Designing a minibinder against an E. coli cytidylyltransferase domain-containing protein

The target is a cytidylyltransferase domain-containing protein from Escherichia coli.

Target sequence: MRTKIIAIIPARSGSKGLRNKNALMLIDKPLLAYTIEAALQSEMFEKVIVTTDSEQYGAIAESYGADFLLRPEELATDKASSFEFIKHALSIYTDYESFALLQPTSPFRDSTHIIEAVKLYQTLEKYQCVVSVTRSNKPSQIIRPLDDYSTLSFLTLIIVNIIETQ

Starting binder sequence: MKYKYEVINLKAKTPNGKEIGPILLADLEIPPDKEDDEKYIQEKAERFAEEIAKELNDSEELQ

All structures and binding outcomes here are computational predictions, and none has been measured.

Q: The starting binder is the first template, the best design so far, on which each trial is built. What does S59→F, in its helix, do?

A: It ranks worse. The serine only grazes target K87, and phenylalanine finds no steady partner. Elsewhere, the backbone of binder G21 loses its hydrogen bonds to target S98 and Y121. The ring seems to add bulk where the target offers it nothing to rest on.

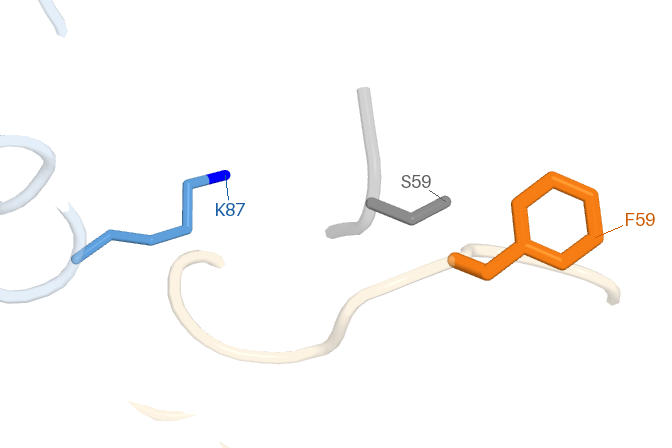
S59→F near target K87, with the old side chain in gray, the new one in orange and the target in blue. Throughout, dashed lines are the polar contacts of just the one model drawn; only those that persist from model to model count as bonds in the text.

Q: What about F48→M, also in the helix?

A: This replacement is expected to hurt. The phenylalanine lies against target F83, L101 and Y149, whereas methionine just brushes F83. Although hydrophobic, a thin, flexible chain probably cannot cover this partly aromatic patch as a flat ring does.

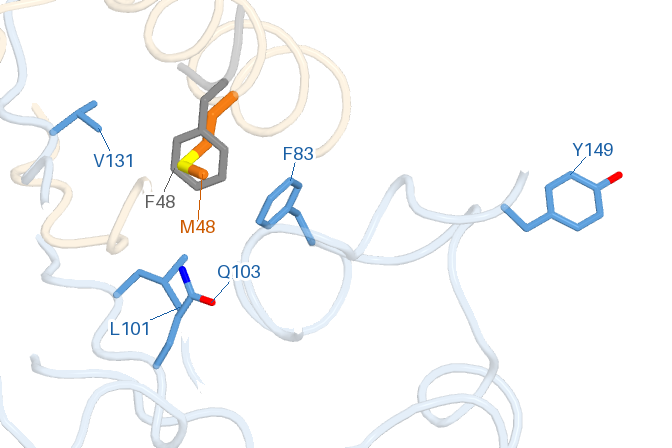
F48→M with target F83, L101 and Y149.

Q: How does A26→I fare, in the loop after the binder's second strand?

A: It is predicted to be deleterious. Alanine hydrogen-bonds to target S132 through its backbone. Isoleucine instead touches target R109 and S132 and pairs its backbone with L101. Meanwhile, binder Y5 loses its bond to target H113 and its packing against E116, so the larger residue may fit at a neighbor's expense.

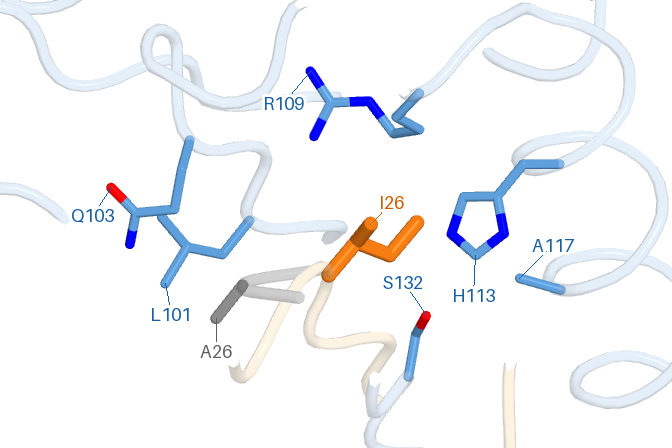
A26→I among target L101, R109, H113 and S132.

Q: Does shortening a side chain in the first strand with E6→D matter?

A: Yes, it ranks worse. Either residue pairs its backbone with target V131, so the local contact does not explain the result. However, binder Y5 and N9 lose their hydrogen bonds to target E116 and Q128, respectively. Aspartate is less suited to strands and may unsettle this one.

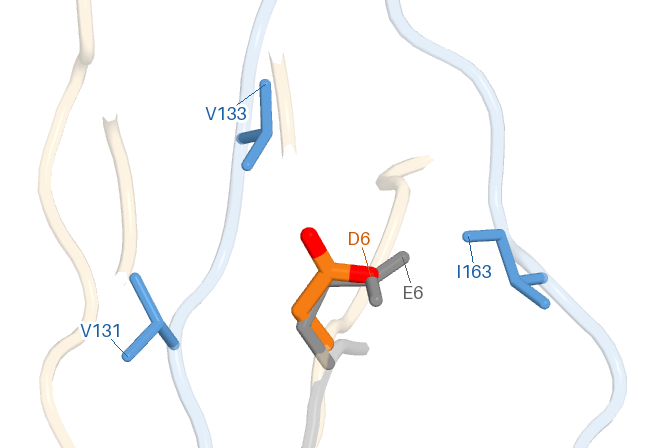
E6→D beside target V131, V133 and I163.

Q: What happens with E55→V in the helix?

A: It is predicted to be neutral, and the template keeps E55. Valine retains contact with target F83 and E84, reaches K87, and removes a negative charge close to E84. Binder F48 loses touch with target L101, though, which may offset those gains.

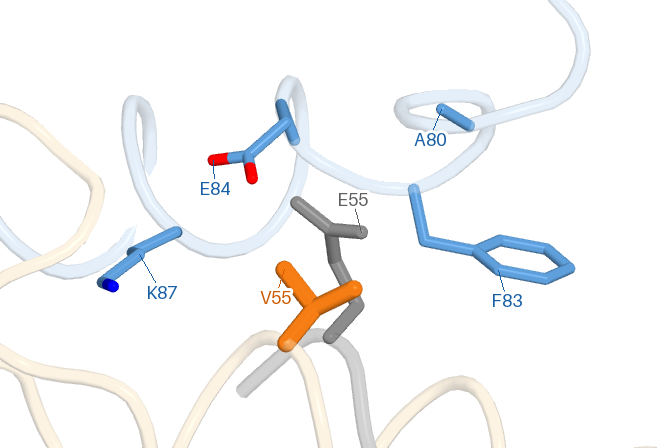
E55→V with target F83, E84 and K87.

Q: And A49→V, another replacement in the helix?

A: The design ranks worse. Alanine sits at the edge of contact with target C129 and V131. Valine settles against C129, but binder I8 and P22 both lose their packing on that cysteine. It appears to crowd a spot that the strands already cover.

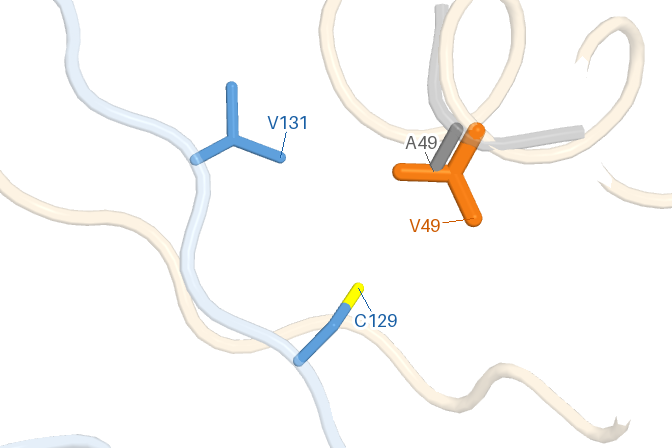
A49→V next to target C129 and V131.

Q: What does I23→R do in the second strand?

A: It ranks far worse. Isoleucine nestles among target I5, A100, V118 and Y121 while its backbone pairs with F99 and L101. The arginine variant cannot be placed reliably on the target, so its contacts are unknown. A long, charged side chain is probably incompatible with this hydrophobic pocket.

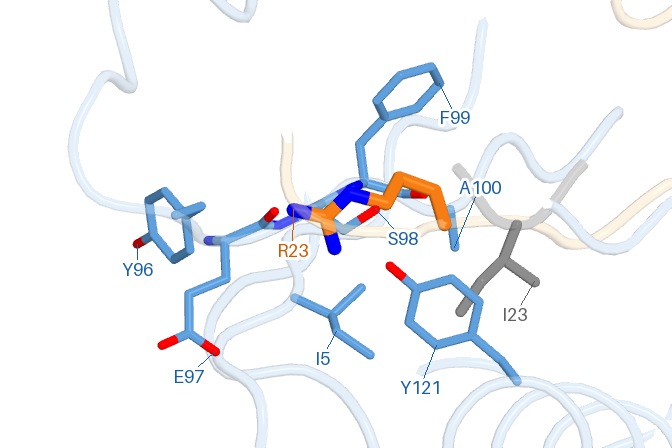
I23→R, with the variant laid onto the earlier design's pose, near target I5, F99, A100 and Y121.

Q: How about Y5→S in the first strand?

A: This is expected to hurt. Tyrosine spreads across target E116, A117, L120, V130 and S132, and hydrogen-bonds to E116 and the backbone of H113. Serine makes only glancing contacts. It keeps a hydroxyl, but apparently lacks the reach for those bonds and the surface to fill the space.

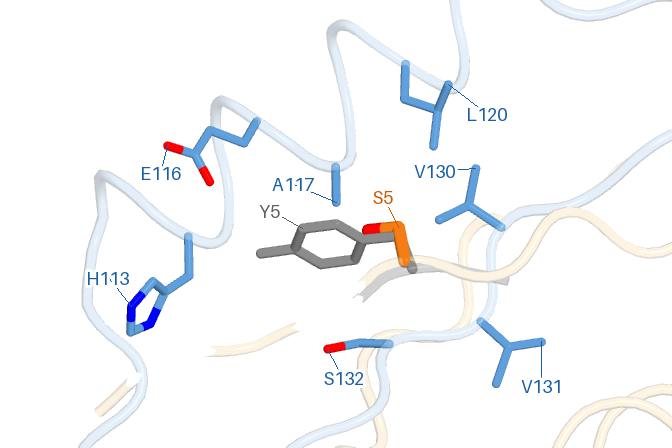
Y5→S with target H113, E116, A117, L120 and V130.

Q: What is the effect of I30→H in the third strand?

A: The predicted effect is deleterious. Isoleucine rests on target V133 and makes backbone hydrogen bonds with T134 and S136. Histidine gives these up and leans on target R135. A branched, nonpolar side chain may be what keeps this strand seated.

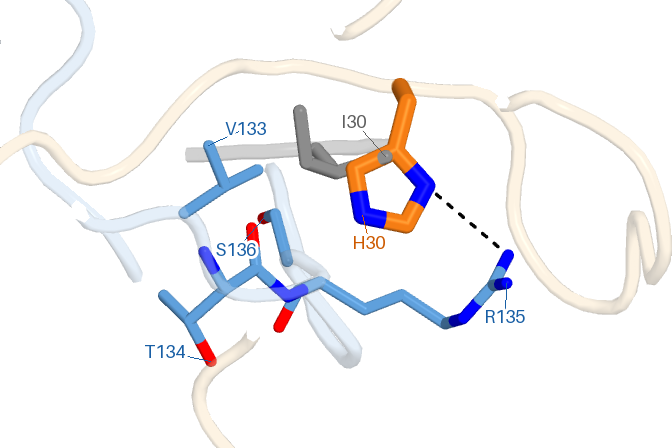
I30→H alongside target V133, T134, R135 and S136.

Q: Back in the helix, how does F48→L compare with the template?

A: It ranks worse. Leucine keeps the contact with target F83 but misses L101 and Y149. Since methionine also falls short, the size and shape of the aromatic ring seem to matter beyond hydrophobicity alone.

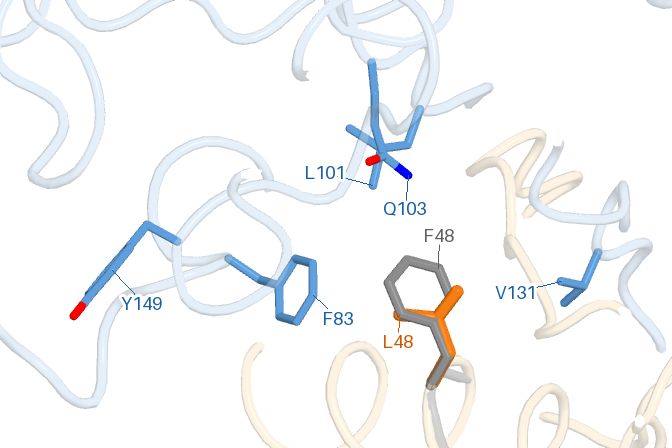
F48→L with target F83, L101 and Y149.

Q: What does E29→P do in the third strand?

A: It ranks better and becomes the new template. Glutamate touches target S136, while proline meets Y149. Just along the chain, binder P31 gains contact with target P139, and binder P32 with target S136. Proline restricts the backbone and may hold this stretch in a shape that suits the target.

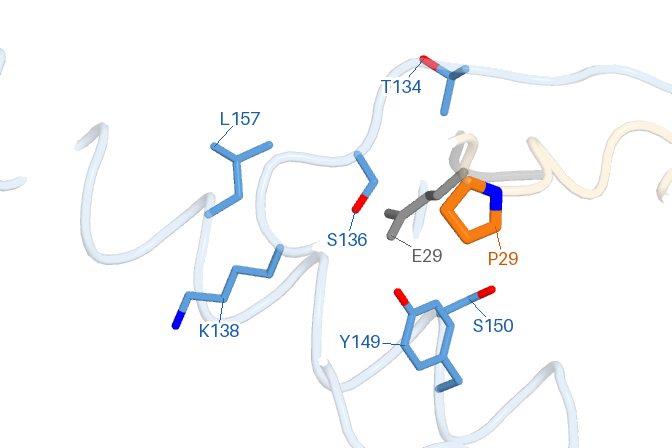
E29→P near target T134, S136 and Y149.

Q: With P29 in place, what comes of P32→E in the following loop?

A: It is predicted to be strongly deleterious. Glutamate trades the proline's contact with target S136 for a salt bridge to R135. Binder P31 also leaves target P139, and binder L24 and F48 leave target L101. The new charge pair seems poor compensation for the lost packing and loop stiffness.

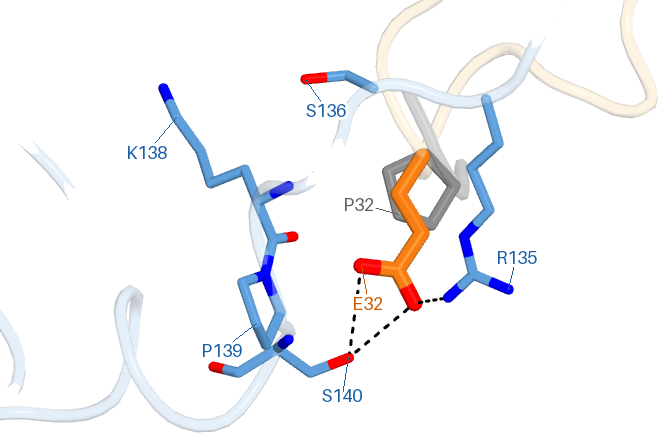
P32→E with target R135, S136 and P139.

Q: How does I30→N fare in the third strand?

A: This trial ranks far worse. Asparagine preserves the backbone pairing with target T134 and S136 but loses the packing on V133, and binder D27 loses its backbone bonds to target S132. Histidine also gives up V133, which suggests that this hydrophobic contact matters even when the local pairing survives.

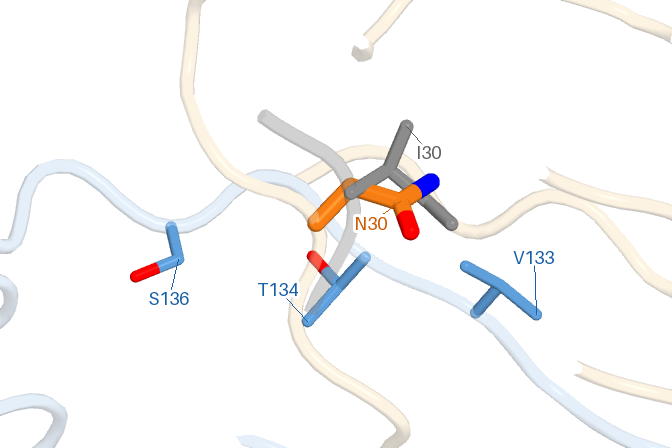
I30→N beside target V133, T134 and S136.

Q: What about a positive charge in the loop, with P32→K?

A: It is expected to hurt. Lysine contacts target N137 in place of S136, with no other changes in contacts. As either charge ranks below proline, the likelier cause is loss of the ring's backbone constraint or its fit against S136.

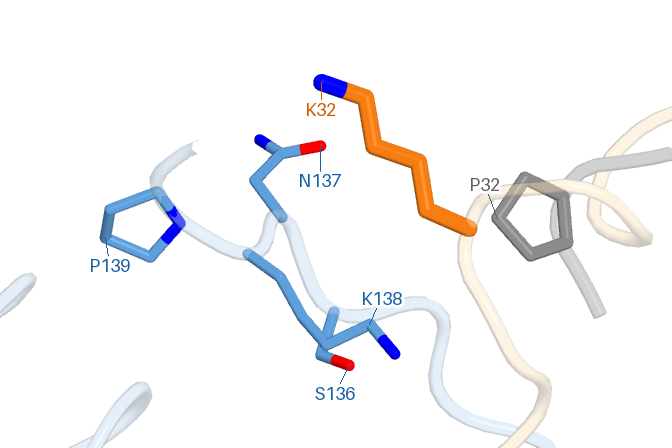
P32→K near target S136, N137 and P139.

Q: What happens with Y3→R, in the loop before the first strand?

A: It is predicted to be beneficial, and R3 joins P29 in the template. Tyrosine touches target R109, H113 and T134 and bonds to the backbone of R109. Arginine stays against R109 and H113 and hydrogen-bonds to H113 instead. That bond may account for the gain, even though binder D27 loses its salt bridge to target R109 and binder L28 its contact with target V133.

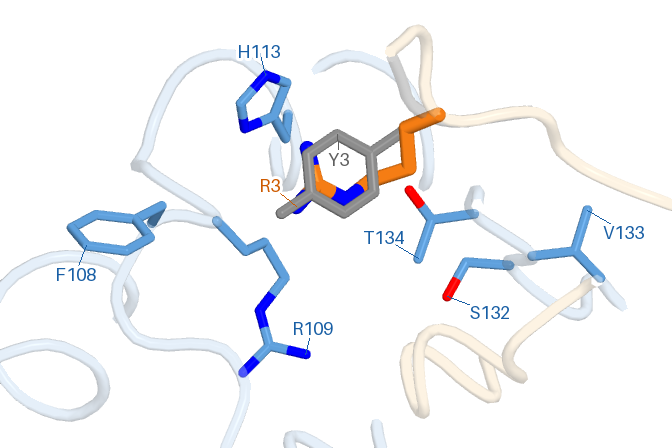
Y3→R with target R109, H113 and T134.

Q: What does E19→P do in the loop before the second strand?

A: It ranks far worse. Glutamate forms a salt bridge with target K126 and a hydrogen bond with Y127. Proline still touches Y127, but its side chain can make neither interaction. Neighboring binder I20 also loses contact with target L90 and E97, suggesting that the loop shifts.

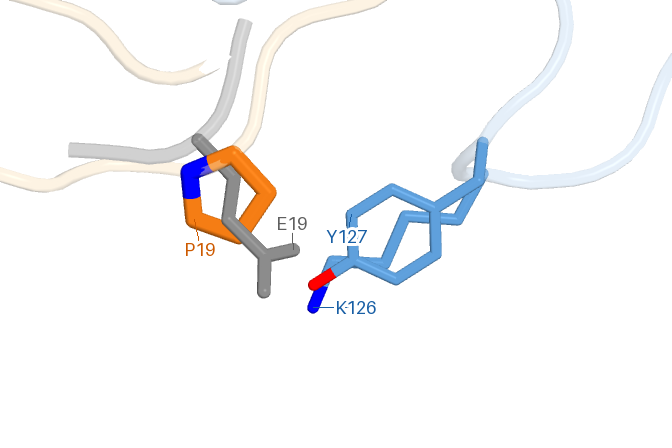
E19→P, with the old binder laid onto the new pose, beside target K126 and Y127.

Q: How does I52→V fare in the helix?

A: The replacement is expected to hurt. Isoleucine spans target F83 and I86, while valine, one carbon smaller, reaches only F83. Backbone bonds around binder G21 also rearrange. The extra length probably helps the helix fill this hydrophobic patch.

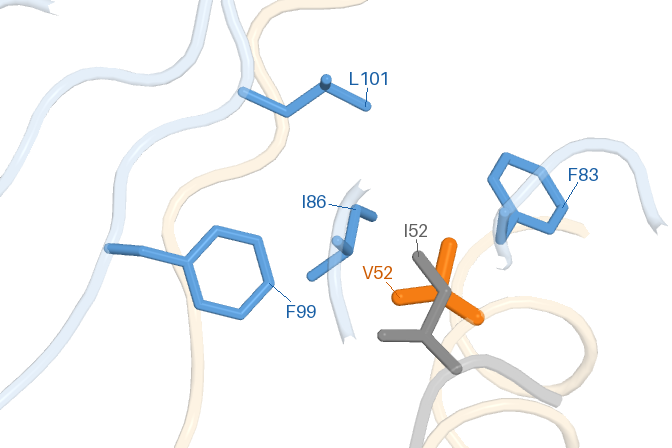
I52→V with target F83, I86, F99 and L101.

The best design overall carries E29→P and Y3→R. It ranks far better than the start, and its interface is predicted with confidence.

Final binder sequence: MKRKYEVINLKAKTPNGKEIGPILLADLPIPPDKEDDEKYIQEKAERFAEEIAKELNDSEELQ

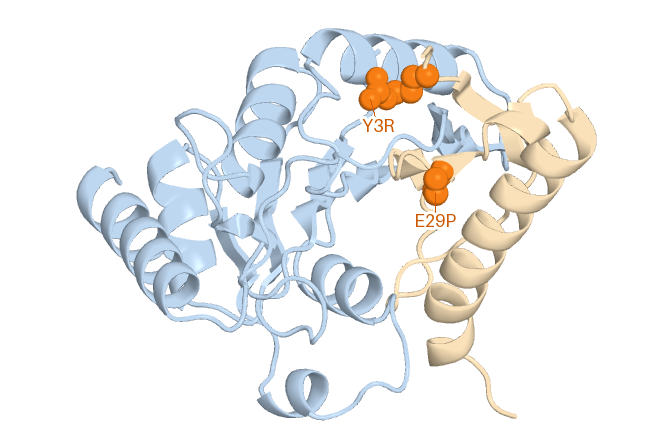
The final complex, with the target in pale blue, the binder in pale orange and the side chains that differ from the start as orange spheres.

The predictions favor a binder whose strands pair with the target's backbone, around E97 to L101 and Y127 to S136, and whose side chains closely fit the adjoining hydrophobic surfaces. On the binder's strands, that means a large aromatic residue able to hydrogen-bond at position 5, and branched, nonpolar isoleucines at 23 and 30. On its helix, it means an aromatic ring at 48 and the full length of isoleucine at 52, both against target F83.

Around that core, the predictions favor binder E19 facing target K126 and Y127, binder R3 beside target H113, and prolines at binder positions 29 and 32. In the final model, P29 touches target S136 rather than Y149, so its benefit may owe more to backbone shape than to one partner. Binder position 55 accepts valine about as well as glutamate.

They disfavor extra bulk at binder positions 26, 49 and 59, aspartate at 6, proline at 19, and polar or charged replacements at 23, 30 and 32. A new contact, even a salt bridge, is not enough to expect a gain when established packing is lost elsewhere.